# Fitting a minibinder to the helical face of FliT

The helical face of FliT posed a problem of mixed chemistry. Phenylalanine, leucine, isoleucine and methionine offered nonpolar surface to bury, but among them lay acidic and other polar groups, which are costly to strip of water unless given a new partner.

The target was the flagellar protein FliT from a gammaproteobacterium: MAVISPQFHAQNILGLSHEMYAQAEQGNWAIFSELEAKRQKIITLLFAYPHIEVVLEELASTLSQVMAIDNKSMMLGEKEKQRLVGEMAGLKLHRQVAQVYQFVSMN

The starting design was a 73-residue minibinder with three helices: MSEEERRELEELKRRAEALIEHIRASGSSSGEMRDLVEFLEDTVEWAEAVLSGRSGEPYLILIHARRILRRRA

The two are predicted to dock like this:
């Protein structure tokens, strides 16, 4: 059958999840986001498969592995989010100080 | 987002919710089937976030926060 099977989709999802984790480890969050978007399209295709409830137990092992790798990626993502929040706060403070100095200098 | 993309997300959400109910009604309780329910719940949350226009953050960070809250409840 040339039709893409749900098992094939689940393996593609797992493979993309591994790639996402590798990119997260390298700090390549733009690539991570591109891979995540690609993976979400495949997840949509997987769950559009007719009568998928018949094969859920067969898929559960693969999707459980996806969950495990995603947990690792999420820990890295949370760390990156916290770093970005701190960096943004520092940039706002720096800009505010520069604006005050420029205003005082002109007066 | 296109109208087509919106319909696809709404259908994904509907199918994921139905599968969660199917699994729960079946009484399956293996660790892998529980993981599958969590995966489906995360899929529903992702679809809801996109449908509500909450894009622009790494999506997995939102799922992670939800998992922490679920485990604490």
């Amino acid at each position: 059958m040339a039709v893409i099977s749900p098992q094939f989709h689940a393996q593609n999802i797992l493979g993309l999840s591994h790639e996402m984790y590798a990119q997260a480890e390298q700090g390549n969050w733009a690539i991570f986001s591109e891979l995540e978007a690609k993976r979400q399209k495949i997840i949509t295709l997987l769950f559009a498969y007719p009568h998928i409830e018949v094969v859920l137990e067969e898929l559960a092992s693969t999707l459980s592995q996806v969950m495990a790798i995603d947990n690792k990626s999420m820990m890295l993502g949370e760390k990156e989010k916290q770093r970005l929040v701190g960096e943004m706060a520092g940039l706002k403070l720096h800009r505010q100080v520069a604006q005050v100095y420029q205003f005082v200098s002109m007066n | 987002m296109s109208e087509e993309e919106r319909r696809e997300l709404e259908e994904l959400k509907r199918r994921a919710e139905a599968l969660i109910e199917h699994i729960r009604a079946s009484g399956s309780s293996s660790g892998e089937m529980r993981d599958l329910v969590e995966f489906l719940e995360d899929t529903v949350e992702w679809a809801e976030a996109v449908l509500s226009g909450r894009s622009g953050e790494p999506y997995l960070i939102l799922i992670h926060a939800r998992r922490i809250l679920r485990r604490r409840a």

Every structure and binding outcome here was computed, and none was measured. Each variant was built on the best design so far, called the reference, and compared with it. Edited positions always belong to the binder.

## Helices 1 and 2

The first variant carried H to R at position 22, and its predicted binding deteriorated sharply. In helix 1, the histidine had rested against target E53. The arginine kept that contact and added a salt bridge, so the contacts did not explain the loss. An attractive charge pair was no guarantee of a better design.

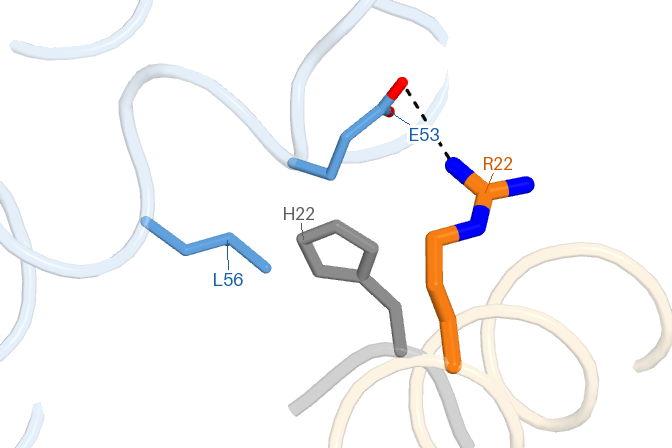
H to R at position 22 near target E53 and L56, with the old side chain gray, the new one orange and target residues blue. The close-ups each come from a single predicted structure, whose polar contacts are dashed; some don't hold up in repeat predictions, and the text doesn't count them.

Grafting D to E at position 35 onto the reference loosened its modelled grip. From helix 2, the aspartate had both packed against target S64 and hydrogen-bonded to it. Glutamate kept only the hydrogen bond, and the binder shifted. Its extra methylene may have been too long for this close polar contact.

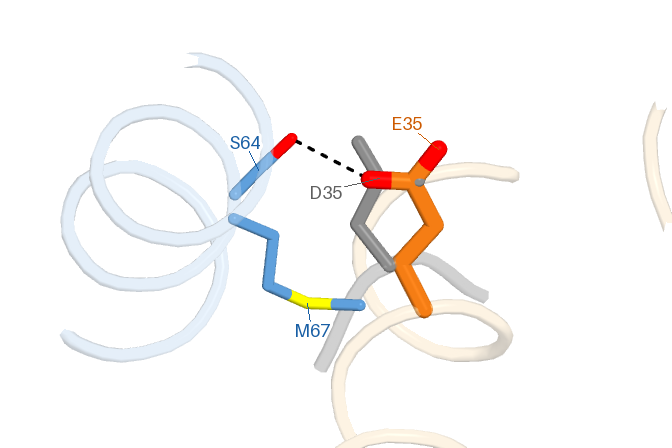
D to E at position 35, with target S64 and M67.

With L to P at position 40, the binder was predicted to be weaker. Proline still touched target F47, as leucine had, and binder A16 and T43 joined it there, but binder D35 lost its hydrogen bond to target S64. Proline lacks a backbone NH and probably distorted helix 2.

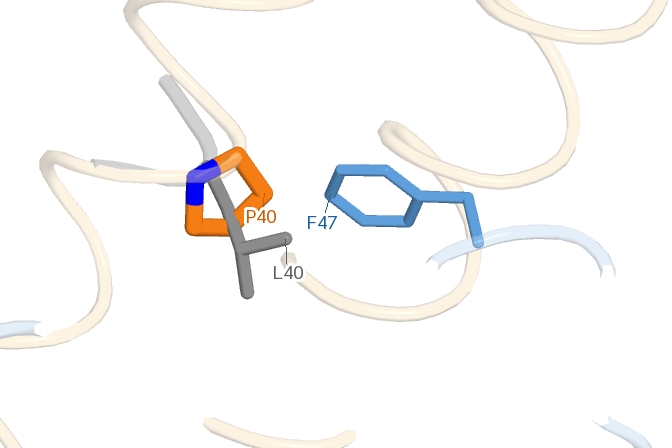
L to P at position 40, beside target F47.

Given L to A at position 19, the variant was expected to fall short of the reference. The leucine had reached from helix 1 to target F47, I52, E53 and L56, whereas alanine touched only E53. The binder moved, and its L12, R15 and I23 also lost contacts, suggesting that helix 1 was less well seated.

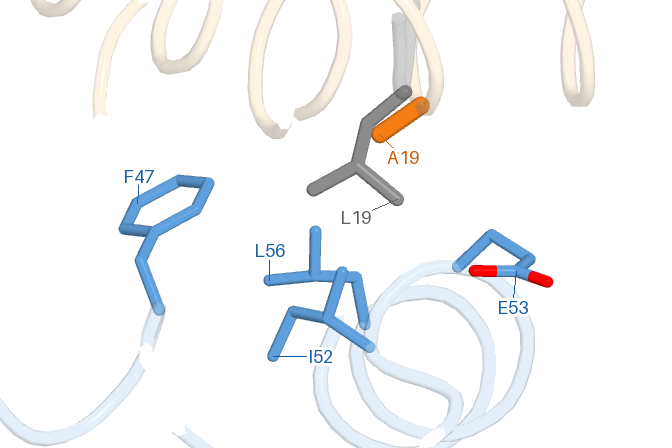
L to A at position 19, with target F47, I52, E53 and L56.

For L to T at the same position, predicted binding stayed about level, and leucine was retained. Threonine reached only target L56, but the binder settled differently, with its I61 meeting target F32 and E36. Those distant gains may have offset the local loss, so side-chain size at position 19 was not the whole story.

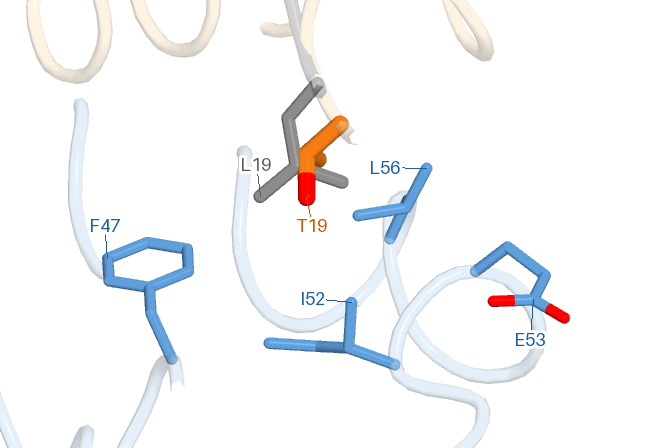
L to T at position 19, with target F47, I52, E53 and L56.

Introducing M to F at position 33 greatly loosened the predicted grip. The methionine, in helix 2, had lain against target E57, and phenylalanine touched L56 as well. The added contact left the result unexplained, although a rigid ring may have fitted less easily than a flexible chain.

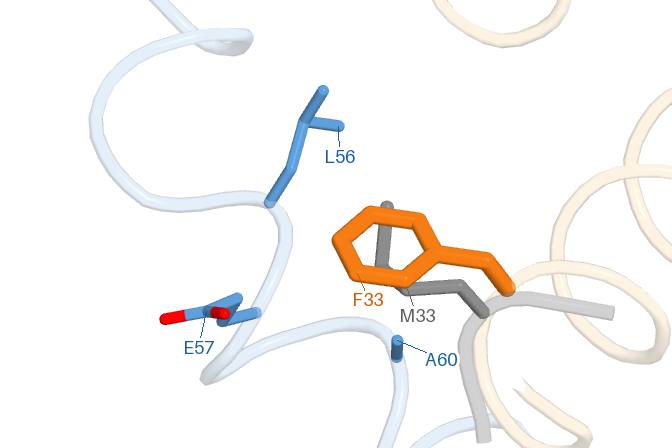
M to F at position 33, with target L56, E57 and A60.

The binder with F to E at position 39 was computed to be far weaker. The phenylalanine had projected from helix 2 into a nonpolar patch formed by target I43, F47, L63 and M67. With glutamate, no reliable bound arrangement emerged, most likely because a carboxylate would lose its water there without finding a partner.

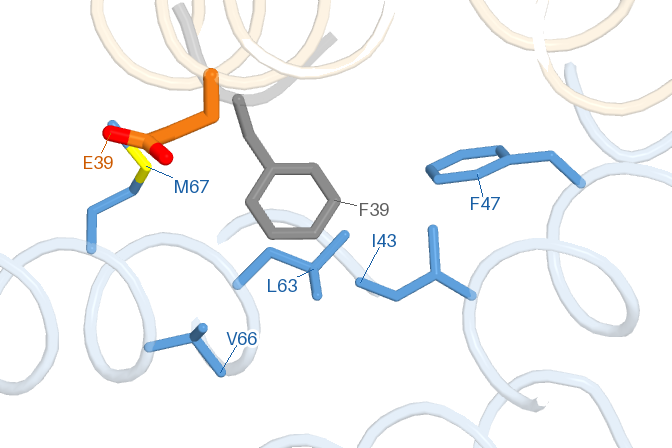
F to E at position 39, overlaid on the earlier design's pose, with target I43, F47, L63, V66 and M67.

## The loop and helix 3

Given Y to S at position 59, the variant was expected to surpass the reference. In the loop before helix 3, tyrosine had leaned on target E36, and serine hydrogen-bonded to it instead. The binder shifted, bringing its I61 onto target D70 and M74 while its L60 left F32 and M74. A small hydroxyl side chain apparently suited the carboxylate and allowed this repacking. The variant became the reference.

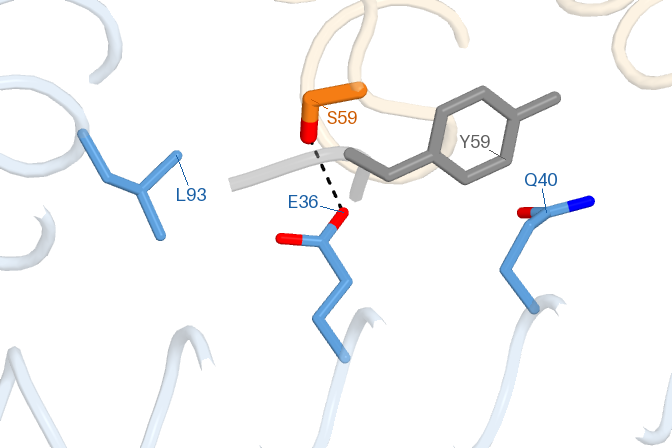
Y to S at position 59, with target E36, Q40 and L93.

With H to R at position 64, predicted binding improved. In the shifted arrangement, this helix 3 histidine lay against target M67. Arginine kept the contact, and binder D35 also reached M67. Its long, flexible chain may have covered the methionine better while leaving the charge in water. This edit was carried forward too.

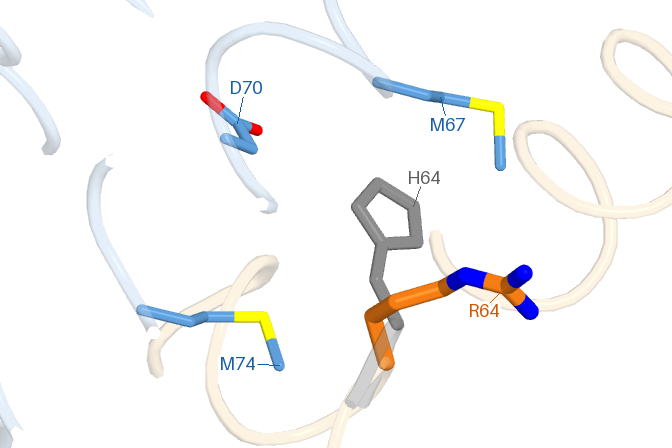
H to R at position 64, with target M67, D70 and M74.

Adding S to D at position 59, I to K at position 61 and L to E at position 69 loosened the modelled grip severely. The binder moved, and position 59 lost its hydrogen bond to target E36. Binder I61 had packed against target F32, E36, D70 and M74, whereas lysine ended up near the like charge of target K81. Position 69 had no lasting contact either way. Both changes at the interface were plausible causes, but neither was tested alone.

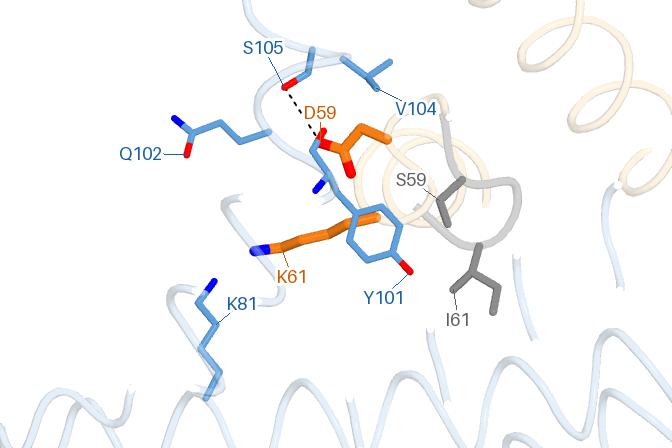
I to K at position 61 and S to D at position 59, with the old binder overlaid on the new pose near target K81 and V104.

## Across the three helices

A binder combining H to R at position 22, E to Y at position 32 and L to Y at position 60 was predicted to be much weaker. Position 22 still touched target E53, and position 32 still lay along A60, S61 and S64. In helix 3, the new Y60 kept the backbone hydrogen bond to target E36 and added contact with Q40. These changes explained little, though the arginine had already fared badly alone and may have accounted for the drop.

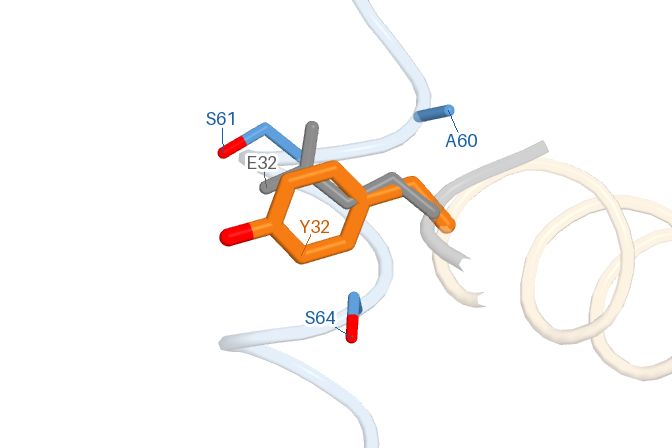
E to Y at position 32, with target A60, S61 and S64.

Given E to T at position 8, E to Q at position 57 and L to N at position 62, the variant was expected to outdo the reference. Position 8, in helix 1, only grazed target T44 before and after. Position 57, in the loop, went from brushing target K92 to brushing S33 and A37. In helix 3, position 62 gave up its packing on target L93, while binder R64 gained a hydrogen bond to target N71. The benefit may have been indirect and could not be assigned to one edit. All three entered the reference.

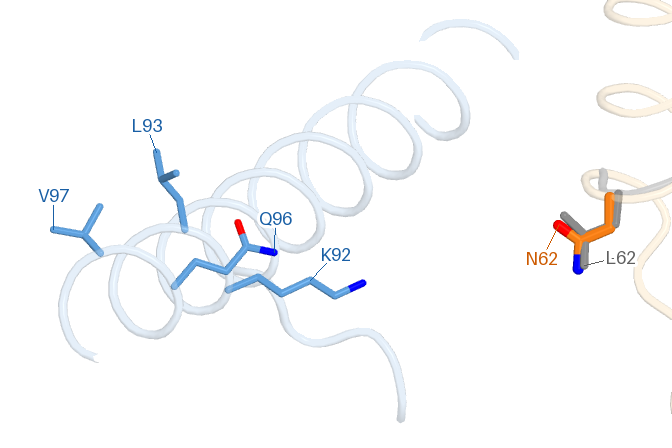
L to N at position 62, with target K92, L93, Q96 and V97.

For R to K at position 15, L to Y at position 19 and L to Y at position 36, predicted binding deteriorated steeply. The original arginine had touched target A48, binder L19 had covered target F47, I52 and L56, and L36 in helix 2 had covered target L56 and A60. The variant had no dependable placement. Two bulky rings may have crowded the area around L56, though no edit was isolated.

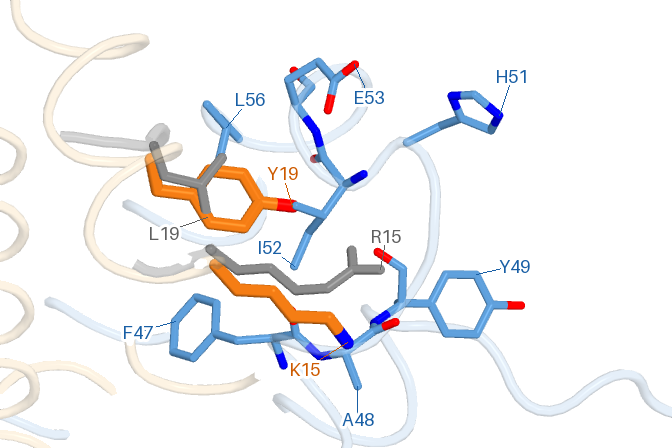
L to Y at position 19 and R to K at position 15, overlaid on the earlier design's pose, with target F47, A48, I52 and L56.

Grafting on L to A at position 36, R to Y at position 64 and A to N at position 65 greatly weakened the computed grip. Alanine no longer reached target L56 or A60. Tyrosine exchanged the arginine's contacts with target M67 and N71 for M74, which position 65 had left. Binder I61 also lost target F32 and E36. The damage was probably shared between helices 2 and 3.

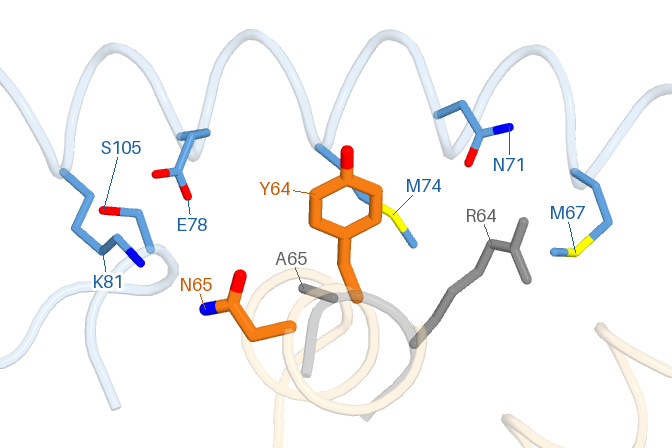
R to Y at position 64 and A to N at position 65, with target M67, N71, M74, E78 and K81.

The binder with L to I at position 60, I to E at position 61 and R to M at position 64 was predicted to be far weaker. It shifted, and positions 59, 60 and 61 all lost their hydrogen bonds to target E36. Glutamate found no stable contact, and methionine moved to target M74, abandoning M67 and N71. Repulsion from target E36 and D70 could have displaced the glutamate, but its share was uncertain.

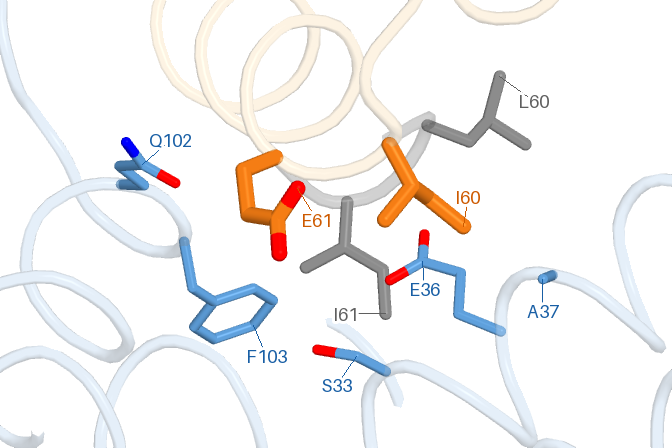
I to E at position 61 and L to I at position 60, with the old binder overlaid on the new pose near target S33, E36 and A37.

## Helix 2 and its neighbours

Given F to V at position 39, the variant was expected to trail the reference. Valine lost target I43 and F47 and only skimmed L63 and M67. Although nonpolar, it was evidently too short to fill the patch.

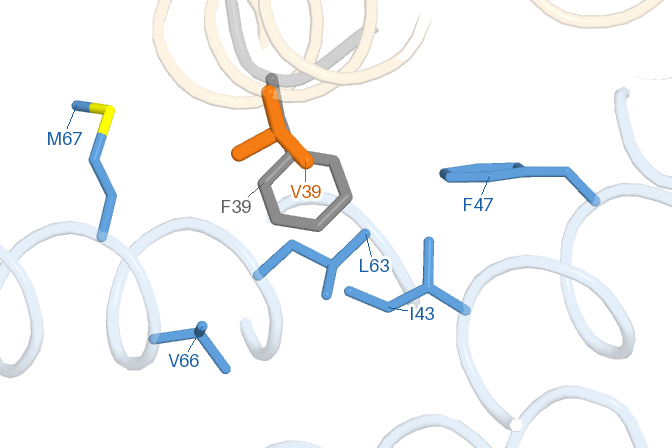
F to V at position 39, with target I43, F47, L63, V66 and M67.

With H to F at position 22, W to Y at position 46 and I to N at position 61, predicted binding declined. Phenylalanine added target L56 to the E53 contact, and tyrosine touched target Q40 from helix 2 as tryptophan had. Asparagine added a side-chain hydrogen bond to target E36 but gave up F32, D70 and M74, while binder L60 lost its backbone bond to E36. Lost packing may have outweighed the new bond, though the edits were not separated.

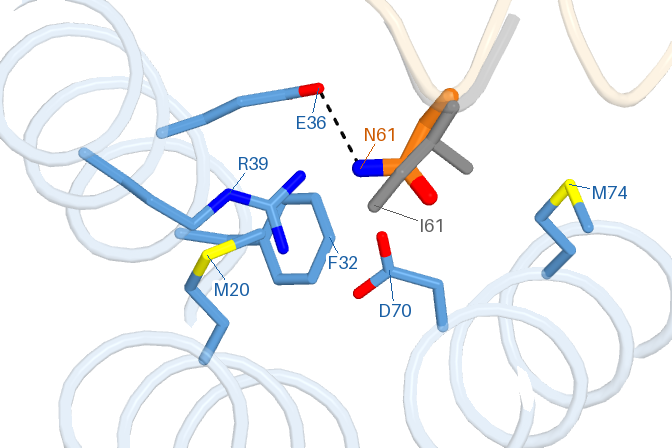
I to N at position 61, with target F32, E36, D70 and M74.

Placing F to M at position 39 on the reference loosened its predicted grip. Methionine kept target F47, L63 and M67 and gained V66, but missed I43. Binder L36 moved toward the patch and lost target A60. Reach alone seemed unable to replace a broad, rigid ring.

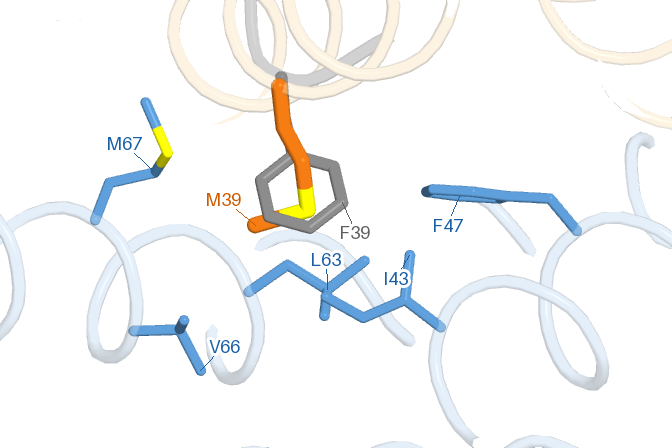
F to M at position 39, with target I43, F47, L63, V66 and M67.

## What the FliT surface favored

The best design carried E to T at position 8, E to Q at position 57, Y to S at position 59, L to N at position 62 and H to R at position 64. It was predicted to bind far better than the starting design, with a confidently modelled interface.

Its sequence was: MSEEERRTLEELKRRAEALIEHIRASGSSSGEMRDLVEFLEDTVEWAEAVLSGRSGQPSLINIRARRILRRRA

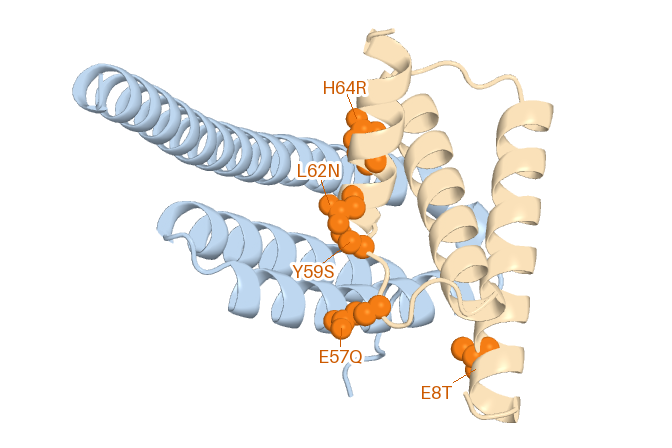
The final complex, with the target pale blue, the binder pale orange and side chains that differ from the start as orange spheres.

The predictions favored a nonpolar core built around binder F39, whose ring covered target I43, F47, L63 and M67 and outperformed charged, shorter and more flexible replacements. Binder L19, L36 and L40 extended that core over target F47 and L56, with threonine tolerated at position 19.

Around the core, they favored a short aspartate at position 35 for target S64, a small serine at position 59 for target E36, and arginine at position 64 for target M67 and N71. Binder I61 combined packing on target F32 and M74 with a backbone bond to E36. Every variant that made it polar or charged fared worse, though always alongside other edits.

The changes to avoid, by these predictions, were charge in the nonpolar patch, proline within helix 2, alanine at position 19, arginine at position 22 and phenylalanine at position 33. Those last two added contacts and still fared much worse, so a new contact was worth judging only together with the fit of the whole binder.